Side-chain swaps in a minibinder against a HigA family antidote protein

The target is the addiction module antidote protein, HigA family, from Dyella, possibly a single domain of it: MQLDNTAPLRDPGVVLRDDYLRPLAWSTRDLAQSSGVPAWLLRRIMKGAPLHAEEAFRLGVALRTSPFYWLALQARYDLWRFECELAQD

Starting minibinder: MDLEEIIEEQEKEALEIVEERLKEIEDEESPEEKLEYFKEKLEEQRKQFEELRELILSLAESSPKMEEALANYYEQVYSLFIIEVKAFQ

Modelled complex:
């Protein structure tokens, strides 16, 4: 599935949970074991903490995505938030 | 040093790291082809970064927060490239 720019922007943690873990029926612990990303960090990412290059690489291997996919999601979400902050002023 | 100068310097460093990694691999049959592959990958990542930057600048005036976010995004893209080079093979 290619990127759909008409959808509401979701942070990478929401994408990870809803588009990957749920369809795979994986727990956070399953992903931690498969990817090597610590479970505590995965939980923080799913609560909105930033996803960085090391996690992007490991998630890319485990979930068979481009690692760049995760970094682009993070960057687009961060910049969308800044745009929303500017609009509220 | 502005972001463009930082990117140019980091791209030079990235290619040196690729060359060192390719020398470390004893069985690499076509180091020139792999060097070209990584050069193309670096160009693609640079192009994706520039497209995101142009989109943002078309939507709003530059601000220190937006510039910081773009620099952080580039730094993550660069880190991902280095991780992939070091994991090659």
């Amino acid at each position: 599935m290619q990127l759909d720019n008409t959808a509401p922007l979701r942070d990478p943690g929401v994408v990870l949970r809803d588009d990957y873990l749920r369809p795979l029926a994986w727990s956070t612990r399953d992903l931690a074991q498969s990817s090597g990303v610590p479970a505590w960090l995965l939980r923080r990412i799913m609560k909105g903490a930033p996803l960085h290059a090391e996690e992007a690489f490991r998630l890319g291997v485990a979930l068979r995505t481009s690692p760049f996919y995760w970094l682009a999601l993070q960057a687009r979400y961060d910049l969308w938030r800044f745009e929303c902050e500017l609009a509220q002023d | 040093m502005d972001l463009e100068e930082i990117i140019e310097e980091q791209e030079k460093e990235a290619l040196e790291i690729v060359e060192e990694r390719l020398k470390e691999i004893e069985d690499e049959e076509s180091p020139e082809e792999k060097l070209e592959y990584f050069k193309e990958k670096l160009e693609e990542q640079r192009k994706q970064f520039e497209e995101l930057r142009e989109l943002i600048l078309s939507l709003a005036e530059s601000s220190p927060k937006m510039e910081e976010a773009l620099a952080n995004y580039y730094e993550q893209v660069y880190s991902l490239f280095i991780i992939e080079v070091k994991a090659f093979q």

All structures were modelled, and whether a swap strengthened, weakened or preserved binding was decided by computation rather than measurement.

1. The binder swap L80Q was predicted to bind far more weakly than the starting design. L80, on the binder's third helix, had rested against target F57, P67, F68 and L71, whereas the variant could not be placed reliably. A polar amide probably paid to shed its water and found little compensation among those nonpolar side chains.

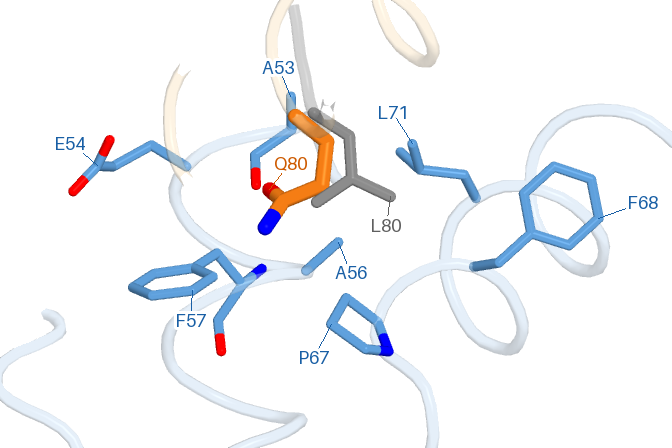
L80Q laid onto the earlier design's pose near target F57, P67, F68 and L71, with the old side chain gray, the new one orange and target residues blue. Only one of the repeated predictions is pictured each time, with dashes for its possible hydrogen bonds; only those that persist from model to model count as bonds in the text.

2. Q76E and I83L together underperformed the starting design in silico. Both sit on helix 3. Binder Q76 had touched target H52 and L71 and hydrogen-bonded to the backbone of A53, while binder I83 had met target A53 and F57. The variant's placement was uncertain, and either the new charge or the altered branching could have been responsible.

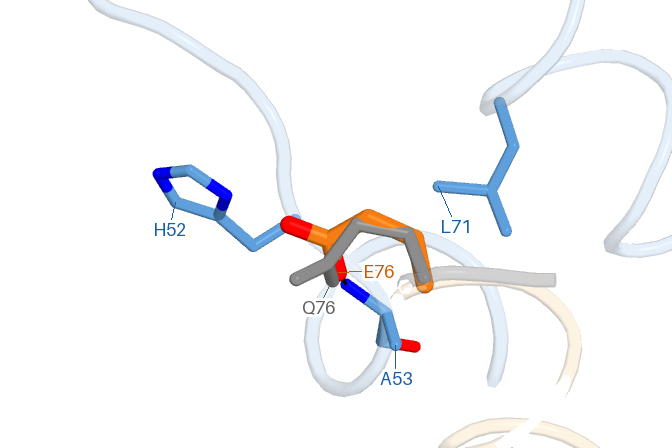
Q76E beside target H52, A53 and L71.

3. Q76L alone came out far behind in the prediction, and no dependable binding mode emerged. A leucine side chain cannot hydrogen-bond, so losing glutamine's link to the target A53 backbone was a plausible cause. The starting design remained the working design.

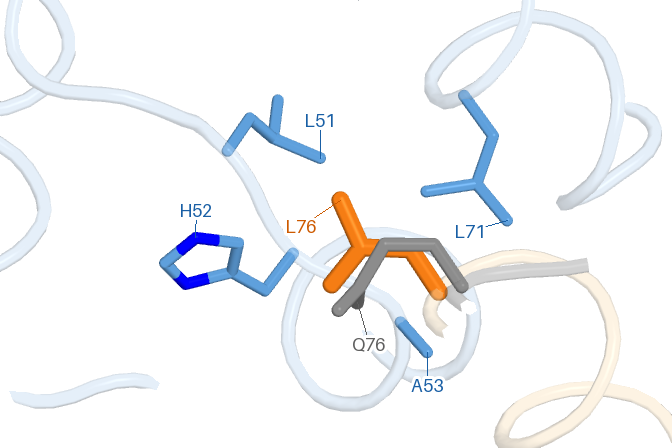
Q76L laid onto the earlier design's pose, with target L51, H52, A53 and L71.

4. With L80A, the design was greatly inferior by the score, and its position on the target was unresolved. Alanine is nonpolar but too short to span the patch around target F57, P67, F68 and L71. Taken with L80Q, this suggested that the site needed both bulk and hydrophobicity.

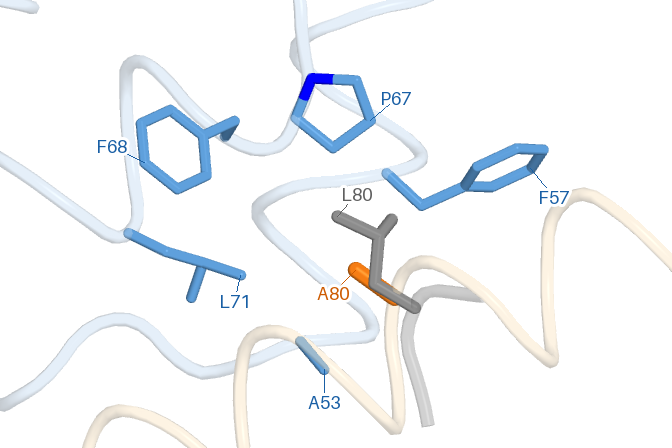
L80A facing target A53, F57, P67, F68 and L71.

5. Y73L was predicted to bind more tightly and became the working design. On helix 3, the tyrosine had lain against target F68, L71 and A75, and the leucine kept only A75. Elsewhere, binder L52 gained target A72 and binder I83 gained target E54. The smaller side chain may have let the neighbouring helices settle more closely onto the target.

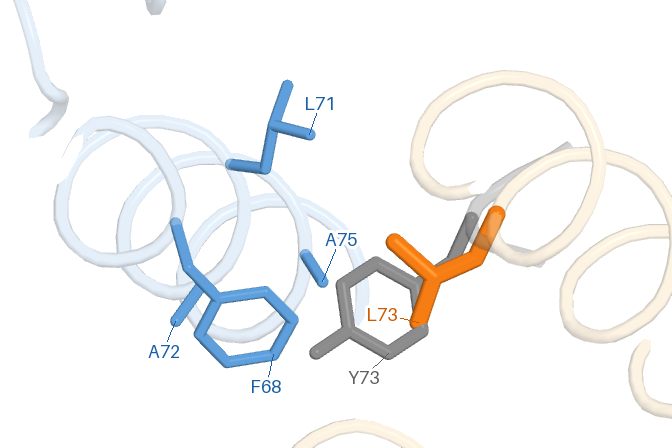
Y73L among target F68, L71, A72 and A75.

6. The pair Q48D and M66L came out behind the working design in the prediction. On helix 2, D48 kept glutamine's contact with target F68, reached M1 and hydrogen-bonded to S66. On helix 3, L66 met target F82 as methionine had. Binder F49 and F81 picked up target F68, and binder E84 picked up P67, but binder I56, Q76 and I83 lost target L79, L71 and E54, respectively. This looked like an unprofitable shift across the interface, attributable to neither swap individually.

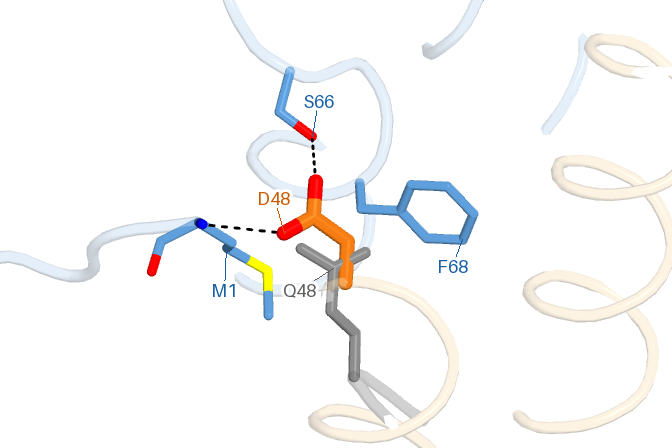
Q48D with target M1, S66 and F68.

7. Q45G underperformed badly in silico, leaving no trustworthy model of the complex. Binder Q45 had made no consistent target contact, so lost contacts did not explain this. Glycine favors helices poorly and may have destabilized helix 2.

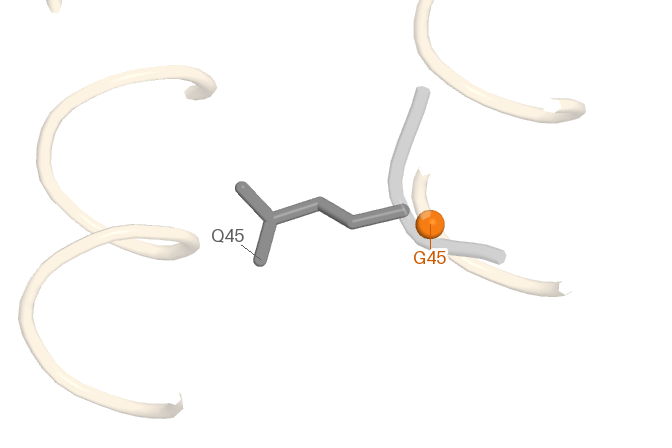
Q45G, with no target residue close enough to be drawn.

8. For L52F, predicted binding was much weaker. The leucine, on helix 2, had nestled against target F68 and A72, and the phenylalanine variant found no convincing pose. Its rigid ring may have fitted poorly in these surroundings, though the contacts could not confirm that.

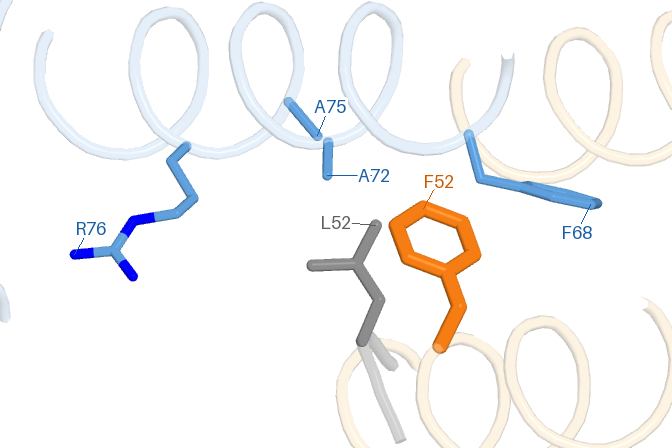
L52F near target F68, A72, A75 and R76.

9. Combining L80Q with I83F gave a variant far inferior by the score. Binder L80 had covered target F57, P67 and L71, and binder I83 had touched A53, E54 and F57. No reliable arrangement replaced those contacts. Since L80Q had already been very costly alone, little could be learned about phenylalanine at 83.

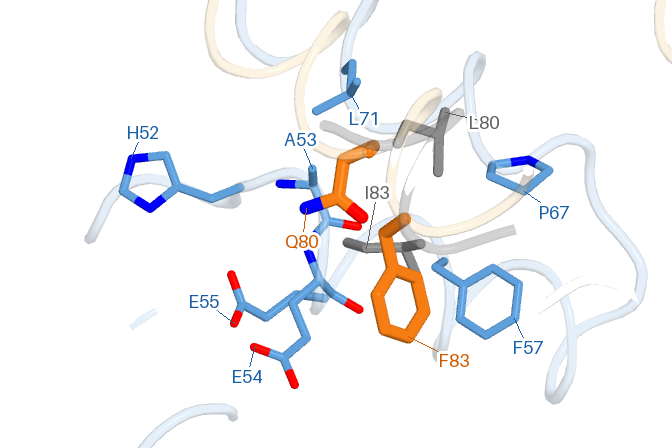
L80Q and I83F laid onto the earlier design's pose, near target A53, E54, F57, P67 and L71.

10. L52W with A60Y outperformed the working design in silico, and both were carried forward. W52 kept leucine's contacts with target F68 and A72 and extended to A75, R76 and L79. In the binder loop after helix 2, A60 had only grazed target L79 and E83, whereas Y60 lay against L3 and E83. Binder M66 also gained target L79, and binder L73 regained L71. Broader coverage probably helped, but the credit could not be divided. Given L52F, an aromatic ring at 52 was not enough in itself, so the indole's particular shape or the accompanying tyrosine may have mattered.

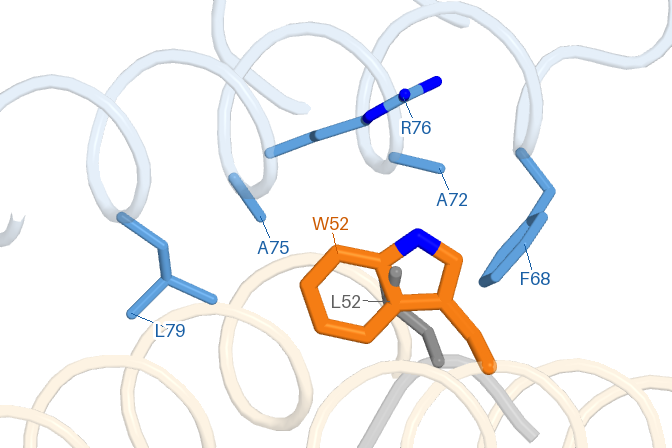
L52W alongside target F68, A72, A75, R76 and L79.

11. Q48D, this time alone, came out ahead in the prediction and joined the working design. Aspartate touched target F68 just as glutamine had, so the contacts offered no explanation. The earlier setback in variant 6 could have reflected either M66L or the absence of W52 and Y60.

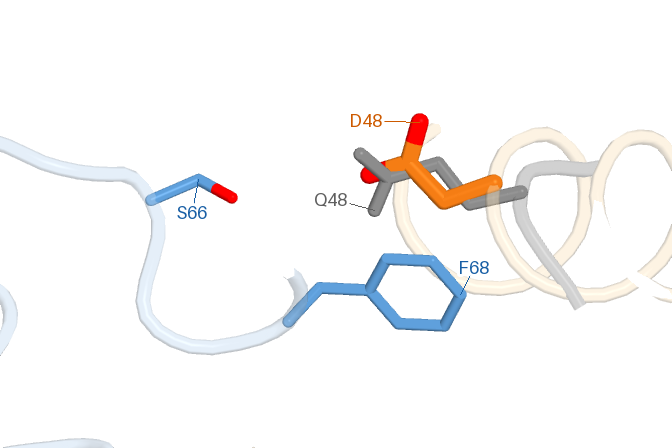
Q48D next to target S66 and F68.

12. F81L was predicted to bind far more weakly. Neither residue at this helix 3 position held a steady contact with the target, and the only gain was binder F49 meeting target F68. The interface contacts did not account for the drop. Perhaps the phenylalanine supported the binder's own fold.

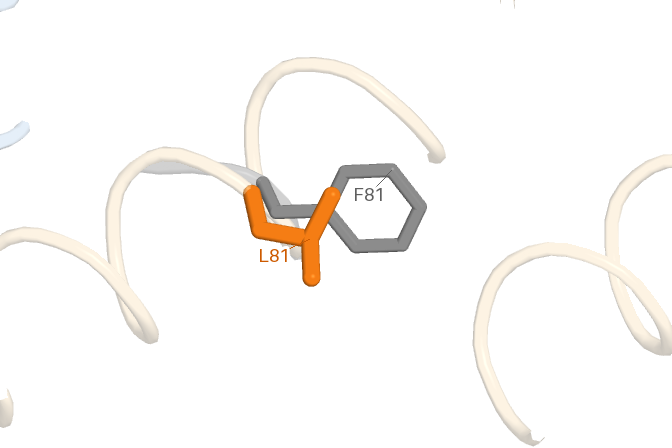
F81L, with no target residue near enough to be shown.

13. L59I plus L80Q fell far behind in the prediction, with no credible placement on the target. Binder L59, on helix 2, had only brushed target L3 and R76, while L80 had been seated against F57, P67 and L71. The polar swap at 80 was again a sufficient suspect, leaving the effect of L59I unknown.

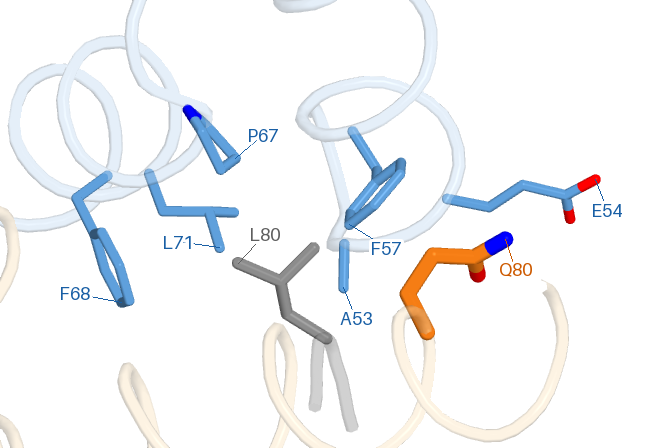
L80Q among target A53, E54, F57, P67, F68 and L71.

14. The variant carrying L59W and L73K was markedly inferior by the score and could not be positioned with confidence. Binder L73 had by then been touching target F68, L71 and A75, a nonpolar setting likely to disfavor lysine's charge. Tryptophan might also have crowded position 59, at the fringe by target L3 and R76. Neither swap was tested alone.

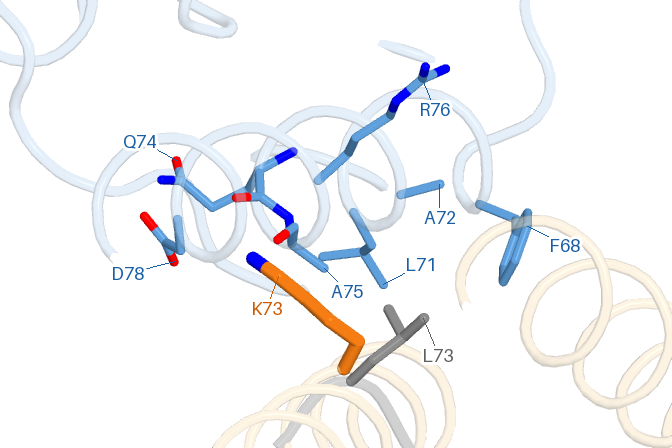
L73K laid onto the earlier design's pose, near target F68, L71, A72, A75 and R76.

15. Q76E paired with E84I underperformed by a wide margin in silico. Yet binder E76 retained the contacts with target H52 and L71 and the hydrogen bond to the A53 backbone, and added a hydrogen bond to H52. Binder I84, on helix 3, touched target F57 as glutamate had. The contacts therefore did not explain the loss. Partly burying a charge at 76 would fit variant 2 as well, but Q76E was never isolated.

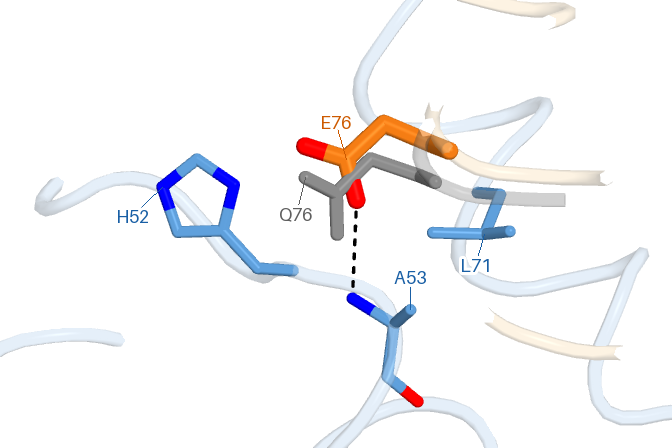
Q76E against target H52, A53 and L71.

16. F49L was predicted to bind more weakly than the working design. On helix 2, the phenylalanine had only skimmed target F68, while the leucine made fuller contact with it. That gain did not explain the decline, which may have come from poorer packing within the binder.

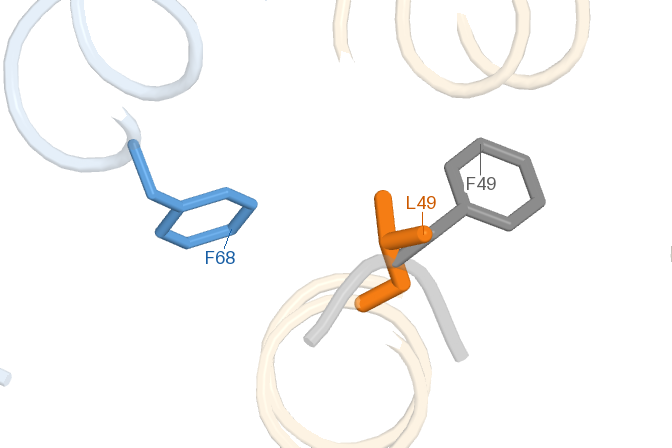
F49L beside target F68.

The best design overall was variant 11, carrying Q48D, L52W, A60Y and Y73L. It was predicted to bind far more tightly than the start, with a confidently modelled interface.

Final sequence: MDLEEIIEEQEKEALEIVEERLKEIEDEESPEEKLEYFKEKLEEQRKDFEEWRELILSLYESSPKMEEALANLYEQVYSLFIIEVKAFQ

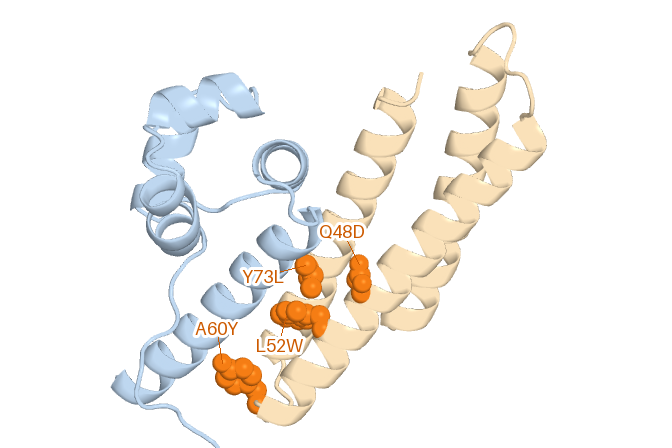
The whole final complex, with the target pale blue, the binder pale orange and the side chains that differ from the start as orange spheres.

For this target, the predictions favored covering the largely nonpolar surface from F57 and P67 through F68, L71, A72 and A75 to L79. Binder helix 3 carried much of that job. It did best with a full-sized hydrophobic leucine at 80, leucine over tyrosine at 73, and a neutral, hydrogen-bonding glutamine at 76 facing the target A53 backbone. Binder V77 added contact with target F68, and binder I83 and E84 with F57. On helix 2 and the following loop, the predictions favored W52 and Y60 as a pair, reaching from target F68 to E83, with aspartate at 48 in that background.

The predictions argued against a small or polar residue at binder position 80, leucine at 76 and phenylalanine alone at 52. Charges at 73 and 76 were also suspect, though tested only alongside other swaps. Finally, they favored keeping binder F49 and F81 and avoiding glycine at 45, even though those positions made little or no contact with the target.